Interviewer: The starting design is an antibody Fv, with a heavy chain (HC) and a light chain (LC). The target is a lipoyl-binding domain-containing protein from Candidatus Acetothermia bacterium. How does the design sit on it?
Target sequence: MSEENDKYLHLPDLGEVDEVTIVEWLKGEGESFAVGDDLVEVETEKTTFIVDAPAAGRIERILRRAGEKACTGDRLAELTSQL
Starting design: VH: QVQLQESGPGLVKPSETLSLTCTVSGGSSISDSSTLGWIRQPPGKGLEWIGSIYYIRFTLYNPSLKSRVTISVDTSKNQFSLKMNSMTAADTAVYYCARRDFPVRDIDTGEVIGDNDYWGQGTLVTVSS VL: QSALTQPPSVSGAPGQRVAISCTGSSANIGAGSKVHWYQQLPRTAPKLLIYGNSNRPSGVPDRFSGSQSGTSASLVITGLQPEDEADYFCQSGDIILDMWVFGTGTKVTVL

Structure prediction before any mutation:
Amino acid sequence: MSEENDKYLHLPDLGEVDEVTIVEWLKGEGESFAVGDDLVEVETEKTTFIVDAPAAGRIERILRRAGEKACTGDRLAELTSQL
Amino acid sequence: QVQLQESGPGLVKPSETLSLTCTVSGGSSISDSSTLGWIRQPPGKGLEWIGSIYYIRFTLYNPSLKSRVTISVDTSKNQFSLKMNSMTAADTAVYYCARRDFPVRDIDTGEVIGDNDYWGQGTLVTVSS
Amino acid sequence: QSALTQPPSVSGAPGQRVAISCTGSSANIGAGSKVHWYQQLPRTAPKLLIYGNSNRPSGVPDRFSGSQSGTSASLVITGLQPEDEADYFCQSGDIILDMWVFGTGTKVTVL
Repeated sequence: MSEENDKYLHLPDLGEVDEVTIVEWLKGEGESFAVGDDLVEVETEKTTFIVDAPAAGRIERILRRAGEKACTGDRLAELTSQL
Repeated sequence: QVQLQESGPGLVKPSETLSLTCTVSGGSSISDSSTLGWIRQPPGKGLEWIGSIYYIRFTLYNPSLKSRVTISVDTSKNQFSLKMNSMTAADTAVYYCARRDFPVRDIDTGEVIGDNDYWGQGTLVTVSS
Repeated sequence: QSALTQPPSVSGAPGQRVAISCTGSSANIGAGSKVHWYQQLPRTAPKLLIYGNSNRPSGVPDRFSGSQSGTSASLVITGLQPEDEADYFCQSGDIILDMWVFGTGTKVTVL
């Protein structure tokens, strides 16, 4: 949508579920990642999902920490992208 | 079950543009949780990633191919495509479309539920005069 | 270097163990990028065999196992069977090249 969306990792539409709980970040603040790297594990009532990176980048700041909730489209982290 | 099928010409003349379409059927539609990609394999050789589209909007390309490749998605048709300009004999290969969804785990057992990686059967594209 | 390095071939008799190495660098496996393994039977598309270093997708027998250490990864096949004769490729992301990188491929021959 906007350039602001390219600077953030957003919770993607996981289908049946609108709200998740952050389980664990698999990359920390200041850590670099490659395309396809696992970034964050989120859980619903019965399942967990691992959200992976759409491009190489770096976690600038985590906006939703482990134990916090998030809804579809929420910003999970601020990225320094090489997109 | 999710199935992917490549379609397009099997023969392309040098300097022309290759255009391939991948149709997704038989299961869940293309979504934000899907990574859609194109990979090629010259006969008897290894796999080369061409590029992928993520969140149906982020596109990333192999740097060596980036100047002549475009990947796009049409979610209304459940399809994604590859265009590659300026084809040469070195581009002769089997072209695969592929889809990888986020892994889904049962929270109680930790076991992965179902499949999350899908490939088309591949289509041979020959570049010849 | 864009490729992960694998031995060109390995072989074993039925019932034996074979191991396939995948050697990367600090830009890919050594940067914490997870390693995936694909099996490619003759004239077929690759099929995901191991993802995230060591996880087996549904339907993959437990005689296939993966591991990662340092800048390298390994696929082990125990109880080798004739249908395991195929090409095997590792795959990882690379933070310098900003791309997927595939290994050079290993042909497994069942004697």

Designer: The heavy chain does most of the covering. In its third loop, HC Phe102 packs on target Pro12, Leu14, Ile50, Val51 and Asp52, HC Val104 on target Thr47 and Phe49, and HC Ile107 on target Glu43, Lys46 and Thr48. The backbones of HC Arg105 and Ile107 hydrogen-bond with those of target Thr48 and Lys46. The second loop, with HC Tyr54, Tyr55, Phe58 and Leu60, leans on target Pro12, Val35 and the stretch from Ala53 to Ala55. The light chain holds the neighboring loops: LC Ser33 hydrogen-bonds to target Asp37, LC Asp98 to the backbone of target Ala56, and LC Ile95 and Trp100 pack around target Phe33 to Val35. Residues are numbered straight along each chain, not by an antibody scheme.

Interviewer: Where do the verdicts come from?

Designer: From computation alone: a model predicts each complex and scores its interface, and nothing here is measured in a lab. Each mutation is made on the best design so far, the template.

Interviewer: The first trial puts methionine in place of HC Ile107, which packs on target Glu43, Lys46 and Thr48 and pairs with Lys46 through its backbone. Beneficial, detrimental or neutral?

Designer: Neutral, by prediction, so the template stays as it is. Met107 packs on target Glu43, Lys46, Thr47 and Thr48, though the backbone bond to Lys46 is no longer seen. HC Arg105 also gains a salt bridge with target Glu41. Both side chains are greasy and similar in size, which probably explains the small difference.

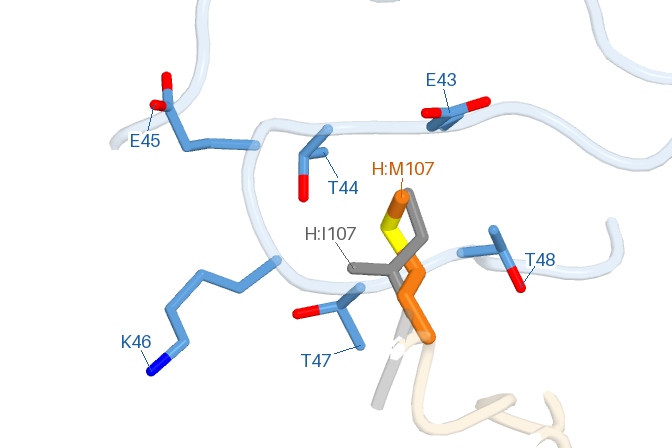
Close-up of methionine in place of HC Ile107, with the old side chain in gray, the new one in orange, and target residues including Glu43, Lys46 and Thr48 in blue. Dashes in these pictures mark polar contacts in a single prediction; only those that persist from model to model count as bonds in the text.

Interviewer: Next, leucine in place of HC Arg105, whose backbone hydrogen-bonds with that of target Thr48. Could I trouble you to say whether that makes a better or a worse binder?

Designer: Neither; it is predicted to stay comparable, and the template is unchanged. Leu105 keeps the backbone bond and packs on target Thr48 and Ile50. The likely reason is that the backbone does the main work here, and a change of side chain leaves it alone.

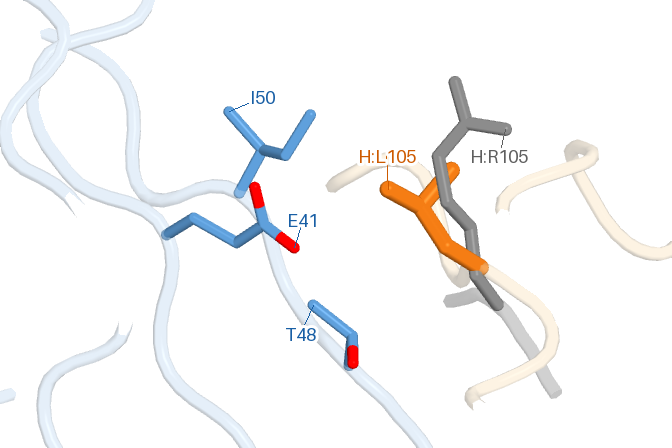
Close-up of leucine in place of HC Arg105, with target Glu41, Thr48 and Ile50 drawn.

Interviewer: Then tyrosine in place of HC Phe58, which packs on target Asp6 and Pro54. Is the mutation likely to compromise the hold on the target?

Designer: Unlikely; the hold is predicted to tighten, and Tyr58 joins the template. It still packs on target Pro54 and now touches Asn5, while HC Arg57 next door gains a hydrogen bond to Asn5. Tyrosine keeps the aromatic ring and adds a hydroxyl, which probably suits this more polar edge of the target.

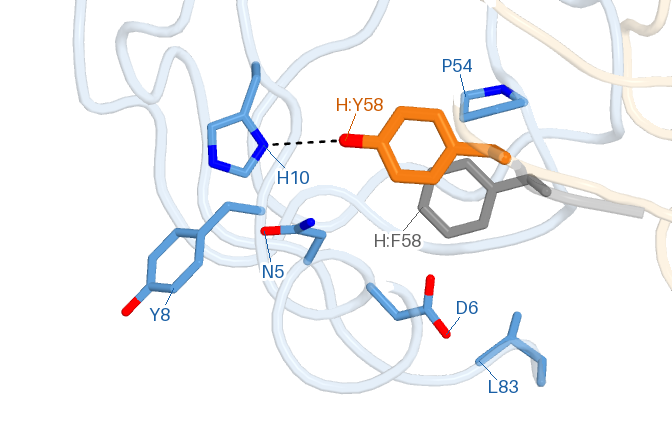
Close-up of tyrosine in place of HC Phe58, with target Asn5, Asp6, Tyr8, His10, Pro54 and Leu83 drawn.

Interviewer: On the light chain, tryptophan in place of LC Asp98. The aspartate packs on target Ala56 and hydrogen-bonds to its backbone. Does the swap leave affinity intact?

Designer: No, predicted affinity drops, and by a lot. The template keeps Asp98. The model no longer settles on a trustworthy placement, so there are no new contacts to read. Probably a large ring does not fit where a small acid sits, and the acid's hydrogen bond goes too.

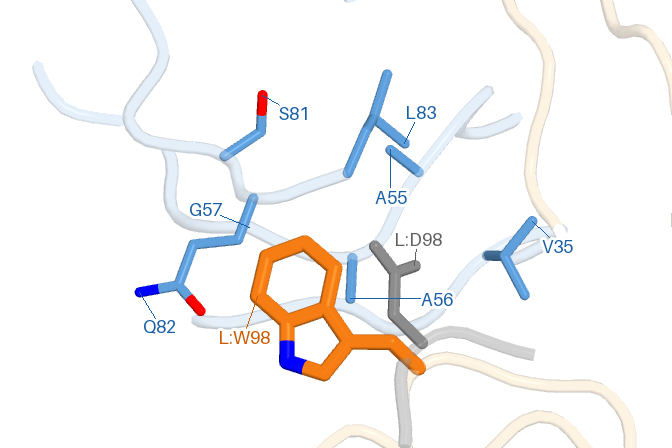
Close-up of tryptophan in place of LC Asp98, with target Val35, Ala55, Ala56, Gly57, Ser81, Gln82 and Leu83 drawn.

Interviewer: Now aspartate in place of LC Ser33, which hydrogen-bonds to target Asp37. Is this variant worth synthesizing if the goal is tighter binding?

Designer: No, it is predicted to bind far worse, and Ser33 stays. The predicted pose is again too uncertain to yield contacts. Aspartate is larger than serine and sets a negative charge near the negative target Asp37; either could be to blame, and this trial cannot separate them.

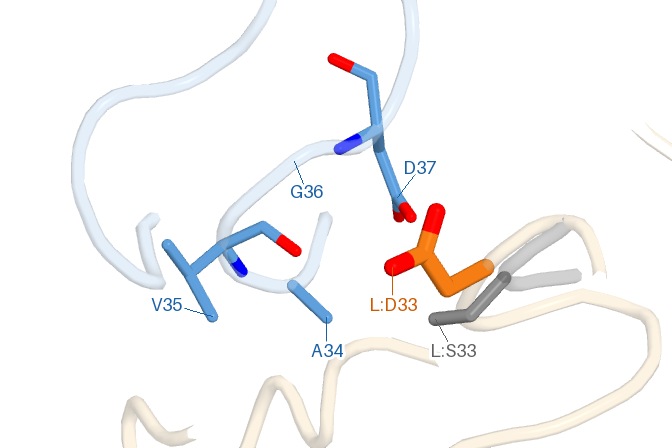
Close-up of aspartate in place of LC Ser33, laid onto the earlier design's pose, with target Ala34, Val35, Gly36 and Asp37 drawn.

Interviewer: Back to HC Ile107, which in the current template packs on target Glu43, Lys46, Thr47 and Thr48 and keeps its backbone bond to Lys46. With phenylalanine there, would you call the result a stronger or a weaker binder?

Designer: Weaker, by prediction, so isoleucine stays. Phe107 keeps the backbone bond and still packs on target Glu43 and Lys46, but it loses both threonines. The hydrogen bond from HC Arg57 to target Asn5 disappears as well. A bulky ring probably fits this spot less well than a slimmer aliphatic chain.

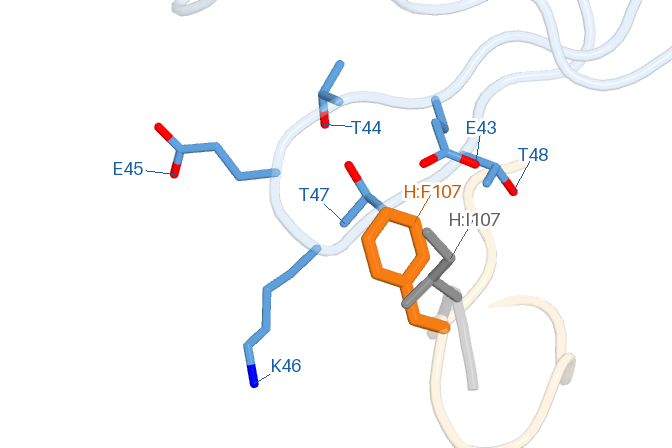
Close-up of phenylalanine in place of HC Ile107, with target Glu43, Thr44, Glu45, Lys46, Thr47 and Thr48 drawn.

Interviewer: Tyrosine in place of LC Ser33, the residue bonded to target Asp37: beneficial, detrimental or neutral?

Designer: Detrimental, and strongly so in the prediction; the template holds. No dependable pose comes out, so the contacts are unknown. Tyrosine has a hydroxyl, as serine does, but it is much larger, and size is the likely problem.

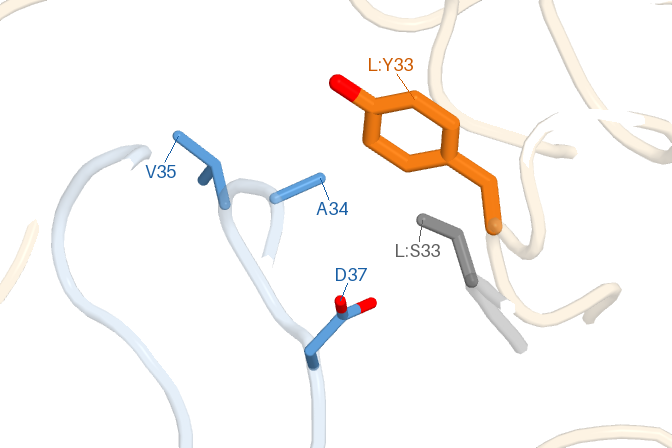
Close-up of tyrosine in place of LC Ser33, with target Ala34, Val35 and Asp37 drawn.

Interviewer: Consider methionine in place of LC Ile96, which makes only slight contact with target Leu83. A better binder or a worse one?

Designer: Neither; the two are predicted to be comparable, and the template does not change. Met96 has no lasting contact with the target, and the bond from HC Arg57 to target Asn5 is lost. A residue this marginal probably has little to give or lose.

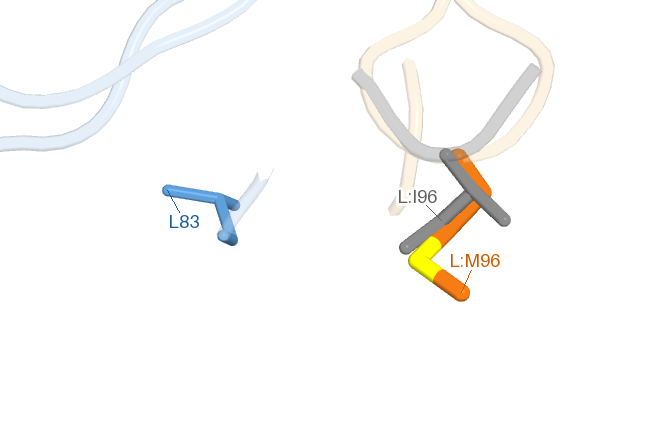
Close-up of methionine in place of LC Ile96, with target Leu83 drawn.

Interviewer: Asparagine in place of LC Ser33, then. It is polar but uncharged, and the serine it replaces bonds to target Asp37. Would it compromise the hold?

Designer: Yes, very likely: the predicted loss is large, and serine stays. Once more the model finds no reliable pose. Asparagine carries no charge, so repulsion cannot be the whole story at this position. What aspartate, tyrosine and asparagine share is that all are larger than serine, which points to a tight space.

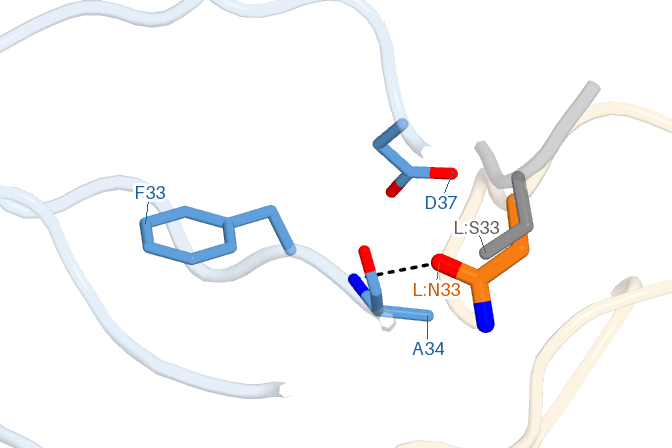
Close-up of asparagine in place of LC Ser33, with target Phe33, Ala34 and Asp37 drawn.

Interviewer: Does tyrosine in place of LC Asp98, which packs on target Ala56 and bonds to its backbone, leave affinity intact?

Designer: No, predicted affinity falls sharply, and the template keeps its aspartate. The pose is unresolved, as with tryptophan. Tyrosine can form hydrogen bonds, so polarity alone does not seem to be enough; its bulk is the likelier obstacle.

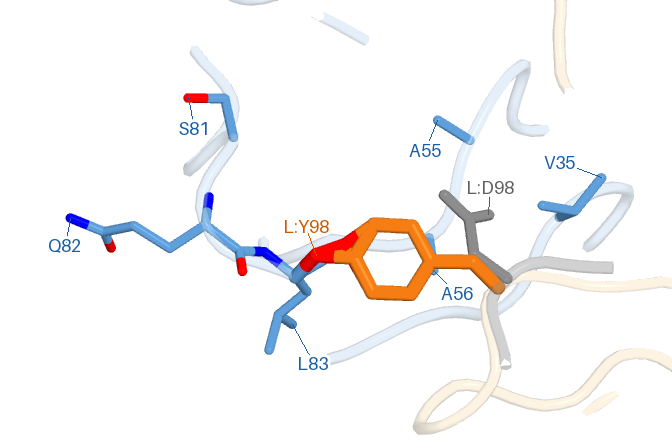
Close-up of tyrosine in place of LC Asp98, with target Val35, Ala55, Ala56, Ser81, Gln82 and Leu83 drawn.

Interviewer: Methionine in place of HC Arg105, whose backbone pairs with target Thr48: worth synthesizing for tighter binding?

Designer: Probably not; predicted binding looks unchanged, so arginine remains. Met105 keeps the backbone bond and packs on target Thr48 and Ile50, much as leucine does there. HC Tyr58 loses its contact with target Asn5. Again, the preserved backbone bond probably matters more than the side chain.

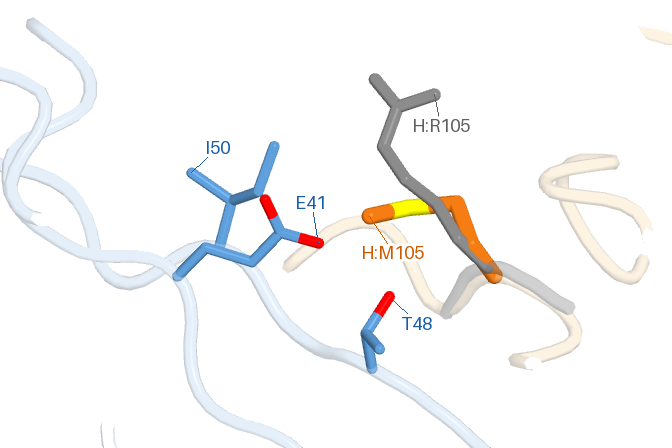
Close-up of methionine in place of HC Arg105, with target Glu41, Thr48 and Ile50 drawn.

Interviewer: And phenylalanine in place of LC Asp98, the partner of target Ala56? Stronger or weaker?

Designer: Much weaker, by prediction, and the template stands. There is no credible pose to inspect. Phenylalanine is bulky, like the other two aromatics, and cannot replace the side chain's hydrogen bond to the target backbone.

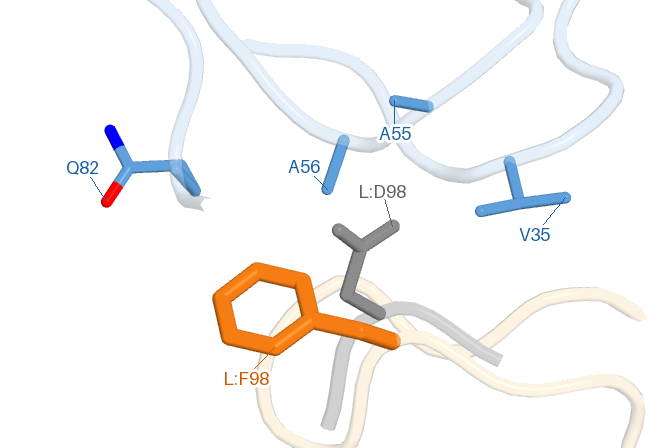
Close-up of phenylalanine in place of LC Asp98, with target Val35, Ala55, Ala56 and Gln82 drawn.

Interviewer: Aspartate in place of HC Tyr54, which packs on target Val35 and Pro54. Which label fits: beneficial, detrimental or neutral?

Designer: Detrimental, with a large predicted drop, so Tyr54 stays. The model loses confidence in the whole placement. Val35 and Pro54 are nonpolar, and a small charged side chain is probably a poor substitute for a broad aromatic ring against them.

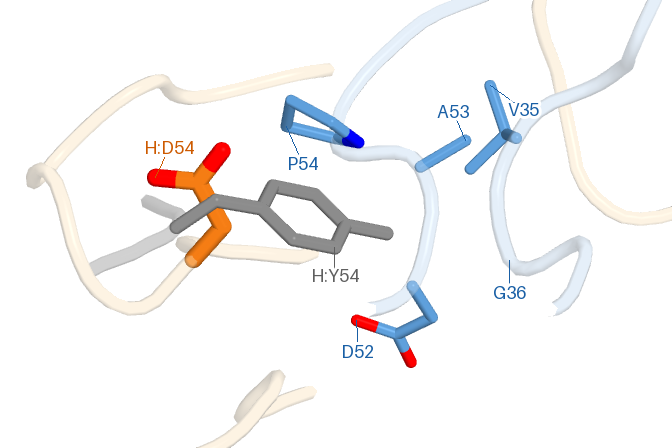
Close-up of aspartate in place of HC Tyr54, with target Val35, Gly36, Asp52, Ala53 and Pro54 drawn.

Interviewer: Could I ask the same of methionine in place of HC Leu60, which packs on target Val35 and Ala55? Better or worse?

Designer: A worse binder, the model predicts, and leucine is kept. Met60 packs on Ala55 but no longer on Val35, and LC Ile95 loses target Ser32. HC Tyr55 does gain a hydrogen bond to target Asp52, evidently not enough to compensate. Leucine's more compact shape may simply fill this greasy spot better.

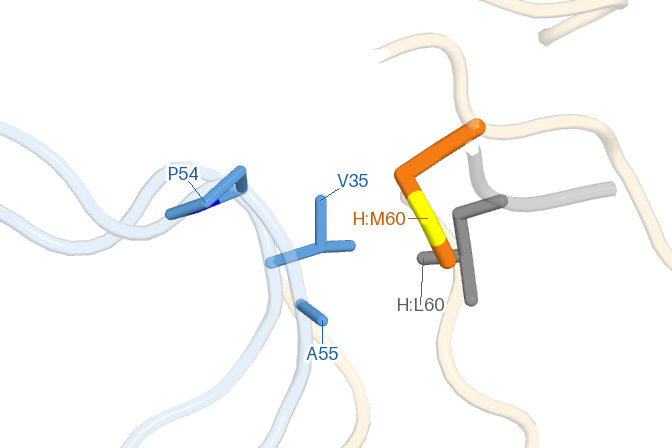
Close-up of methionine in place of HC Leu60, with target Val35, Pro54 and Ala55 drawn.

Interviewer: Isoleucine in place of HC Phe102, which packs on target Pro12, Leu14 and Phe49. Does that compromise the hold?

Designer: Unlikely; the hold is predicted to tighten, and Ile102 enters the template beside Tyr58. The contacts do not explain why. Ile102 packs only on Phe49, and HC Tyr55 loses Pro54, while LC Trp100 gains Gly36. Perhaps a smaller greasy side chain sits more easily here, but that is a guess.

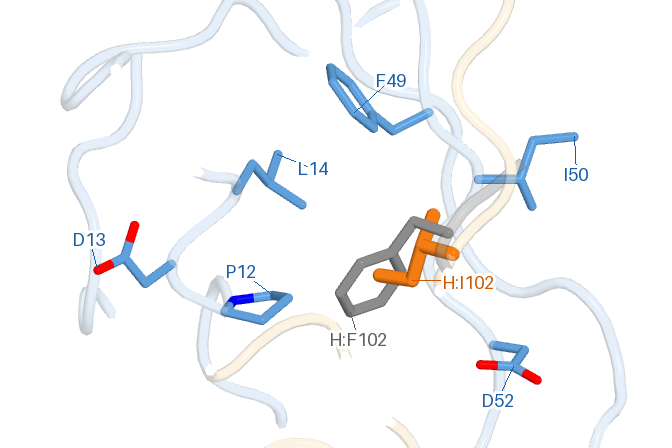
Close-up of isoleucine in place of HC Phe102, with target Pro12, Asp13, Leu14, Phe49, Ile50 and Asp52 drawn.

Interviewer: With that new template, tyrosine comes up again in place of LC Ser33, still bonded to target Asp37. Is affinity intact this time?

Designer: No, predicted affinity drops steeply again, and serine stays. The pose is as unreliable as before. The change at HC 102 does not rescue tyrosine, which fits the idea that the space around LC 33 is limited.

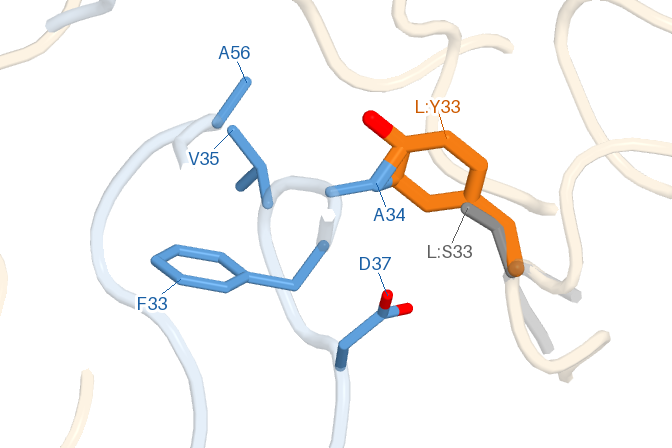
Close-up of tyrosine in place of LC Ser33 on the newer template, with target Phe33, Ala34, Val35, Asp37 and Ala56 drawn.

Interviewer: Leucine in place of HC Pro103, which only grazes target Thr48 and Phe49. Worth synthesizing?

Designer: Likely yes, since binding is predicted to improve, and Leu103 is carried forward. The new side chain itself only grazes target Thr48, Phe49 and Ile50. The gain shows next door, where HC Ile102 now also packs on Leu14, Ile50 and Val51. Replacing the rigid proline may let the loop settle closer, though that is an inference.

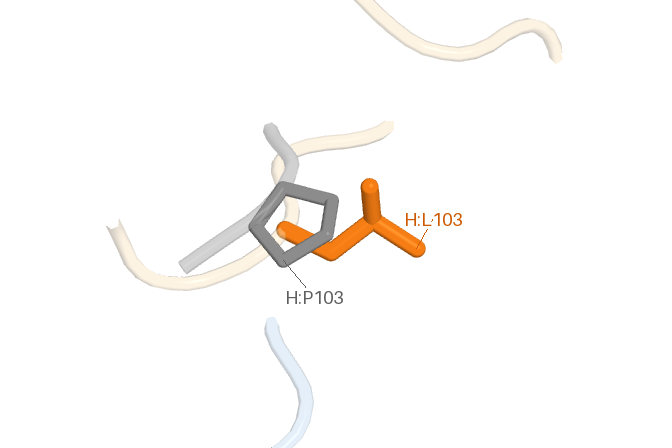
Close-up of leucine in place of HC Pro103, with no target residue close enough to be drawn.

Interviewer: Glutamate in place of HC Arg57, which packs on target Glu4 and His10 and forms a salt bridge with Glu4. Stronger or weaker?

Designer: Weaker, by prediction, so arginine stays. Glu57 has only a faint contact with target Met1. HC Tyr54 loses Val35, and HC Tyr55 and Tyr58 lose hydrogen bonds to Asp52 and to the backbone of Tyr8. Swapping a positive charge for a negative one beside Glu4 probably turns attraction into repulsion.

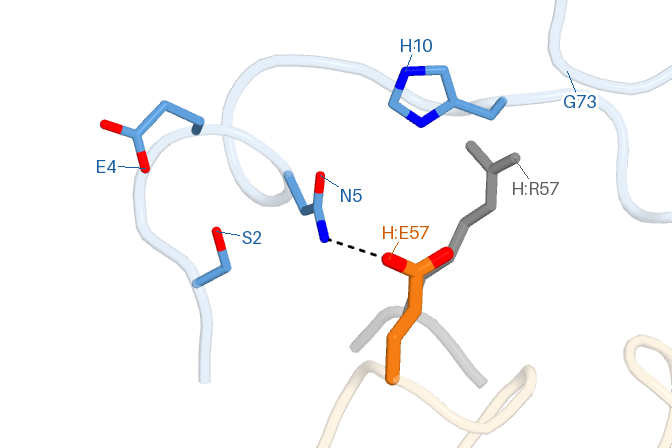
Close-up of glutamate in place of HC Arg57, with target Ser2, Glu4, Asn5, His10 and Gly73 drawn.

Interviewer: So which design ends up best?

Designer: The template from the leucine trial, with three heavy-chain mutations: Tyr58, Ile102 and Leu103. It is predicted to be far better than the start, with a confident interface.
Final design: VH: QVQLQESGPGLVKPSETLSLTCTVSGGSSISDSSTLGWIRQPPGKGLEWIGSIYYIRYTLYNPSLKSRVTISVDTSKNQFSLKMNSMTAADTAVYYCARRDILVRDIDTGEVIGDNDYWGQGTLVTVSS VL: QSALTQPPSVSGAPGQRVAISCTGSSANIGAGSKVHWYQQLPRTAPKLLIYGNSNRPSGVPDRFSGSQSGTSASLVITGLQPEDEADYFCQSGDIILDMWVFGTGTKVTVL

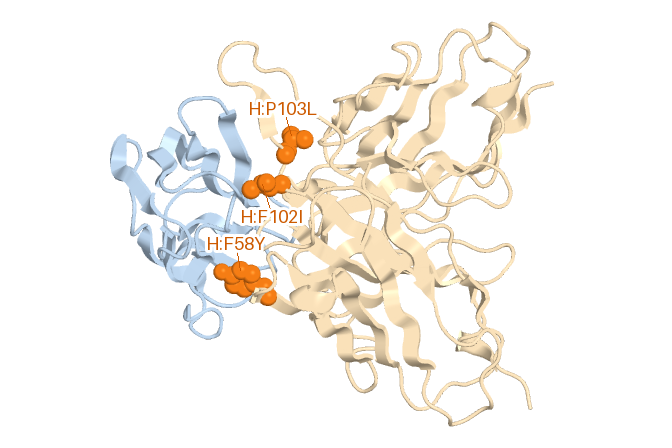
The whole final complex, with the target in pale blue, the binder in pale orange, and the side chains that differ from the start as orange spheres.

Interviewer: What does this target want from a binder?

Designer: The predictions favor a greasy heavy-chain center with polar contacts around it. Over target Leu14 and Phe49 to Val51, HC 102 does better with isoleucine than phenylalanine, and leucine at HC 103 helps, apparently through its neighbor. HC 107 suits isoleucine or methionine, not phenylalanine. At HC 105, arginine, leucine and methionine score alike, so the backbone bond to Thr48 seems to be what counts.

Interviewer: And around that center?

Designer: Against target Val35, Pro54 and Ala55, keep tyrosine at HC 54 rather than aspartate, and leucine at HC 60 rather than methionine. Tyrosine at HC 58 beats phenylalanine; in the final model it packs on Pro54 and bonds to the backbones of Tyr8 and His10. HC 57 favors a positive charge facing Glu4, not a negative one.

Interviewer: The light chain?

Designer: It is the least forgiving part. LC 33 favors small, polar serine by target Asp37; aspartate, asparagine and tyrosine all fail in the predictions. LC 98 favors aspartate bonded to the backbone of Ala56, and all three large aromatics fail there. LC 96 matters little, at least for isoleucine against methionine. Other contacts, such as LC Ile95 and Trp100, are never varied, so their importance remains untested.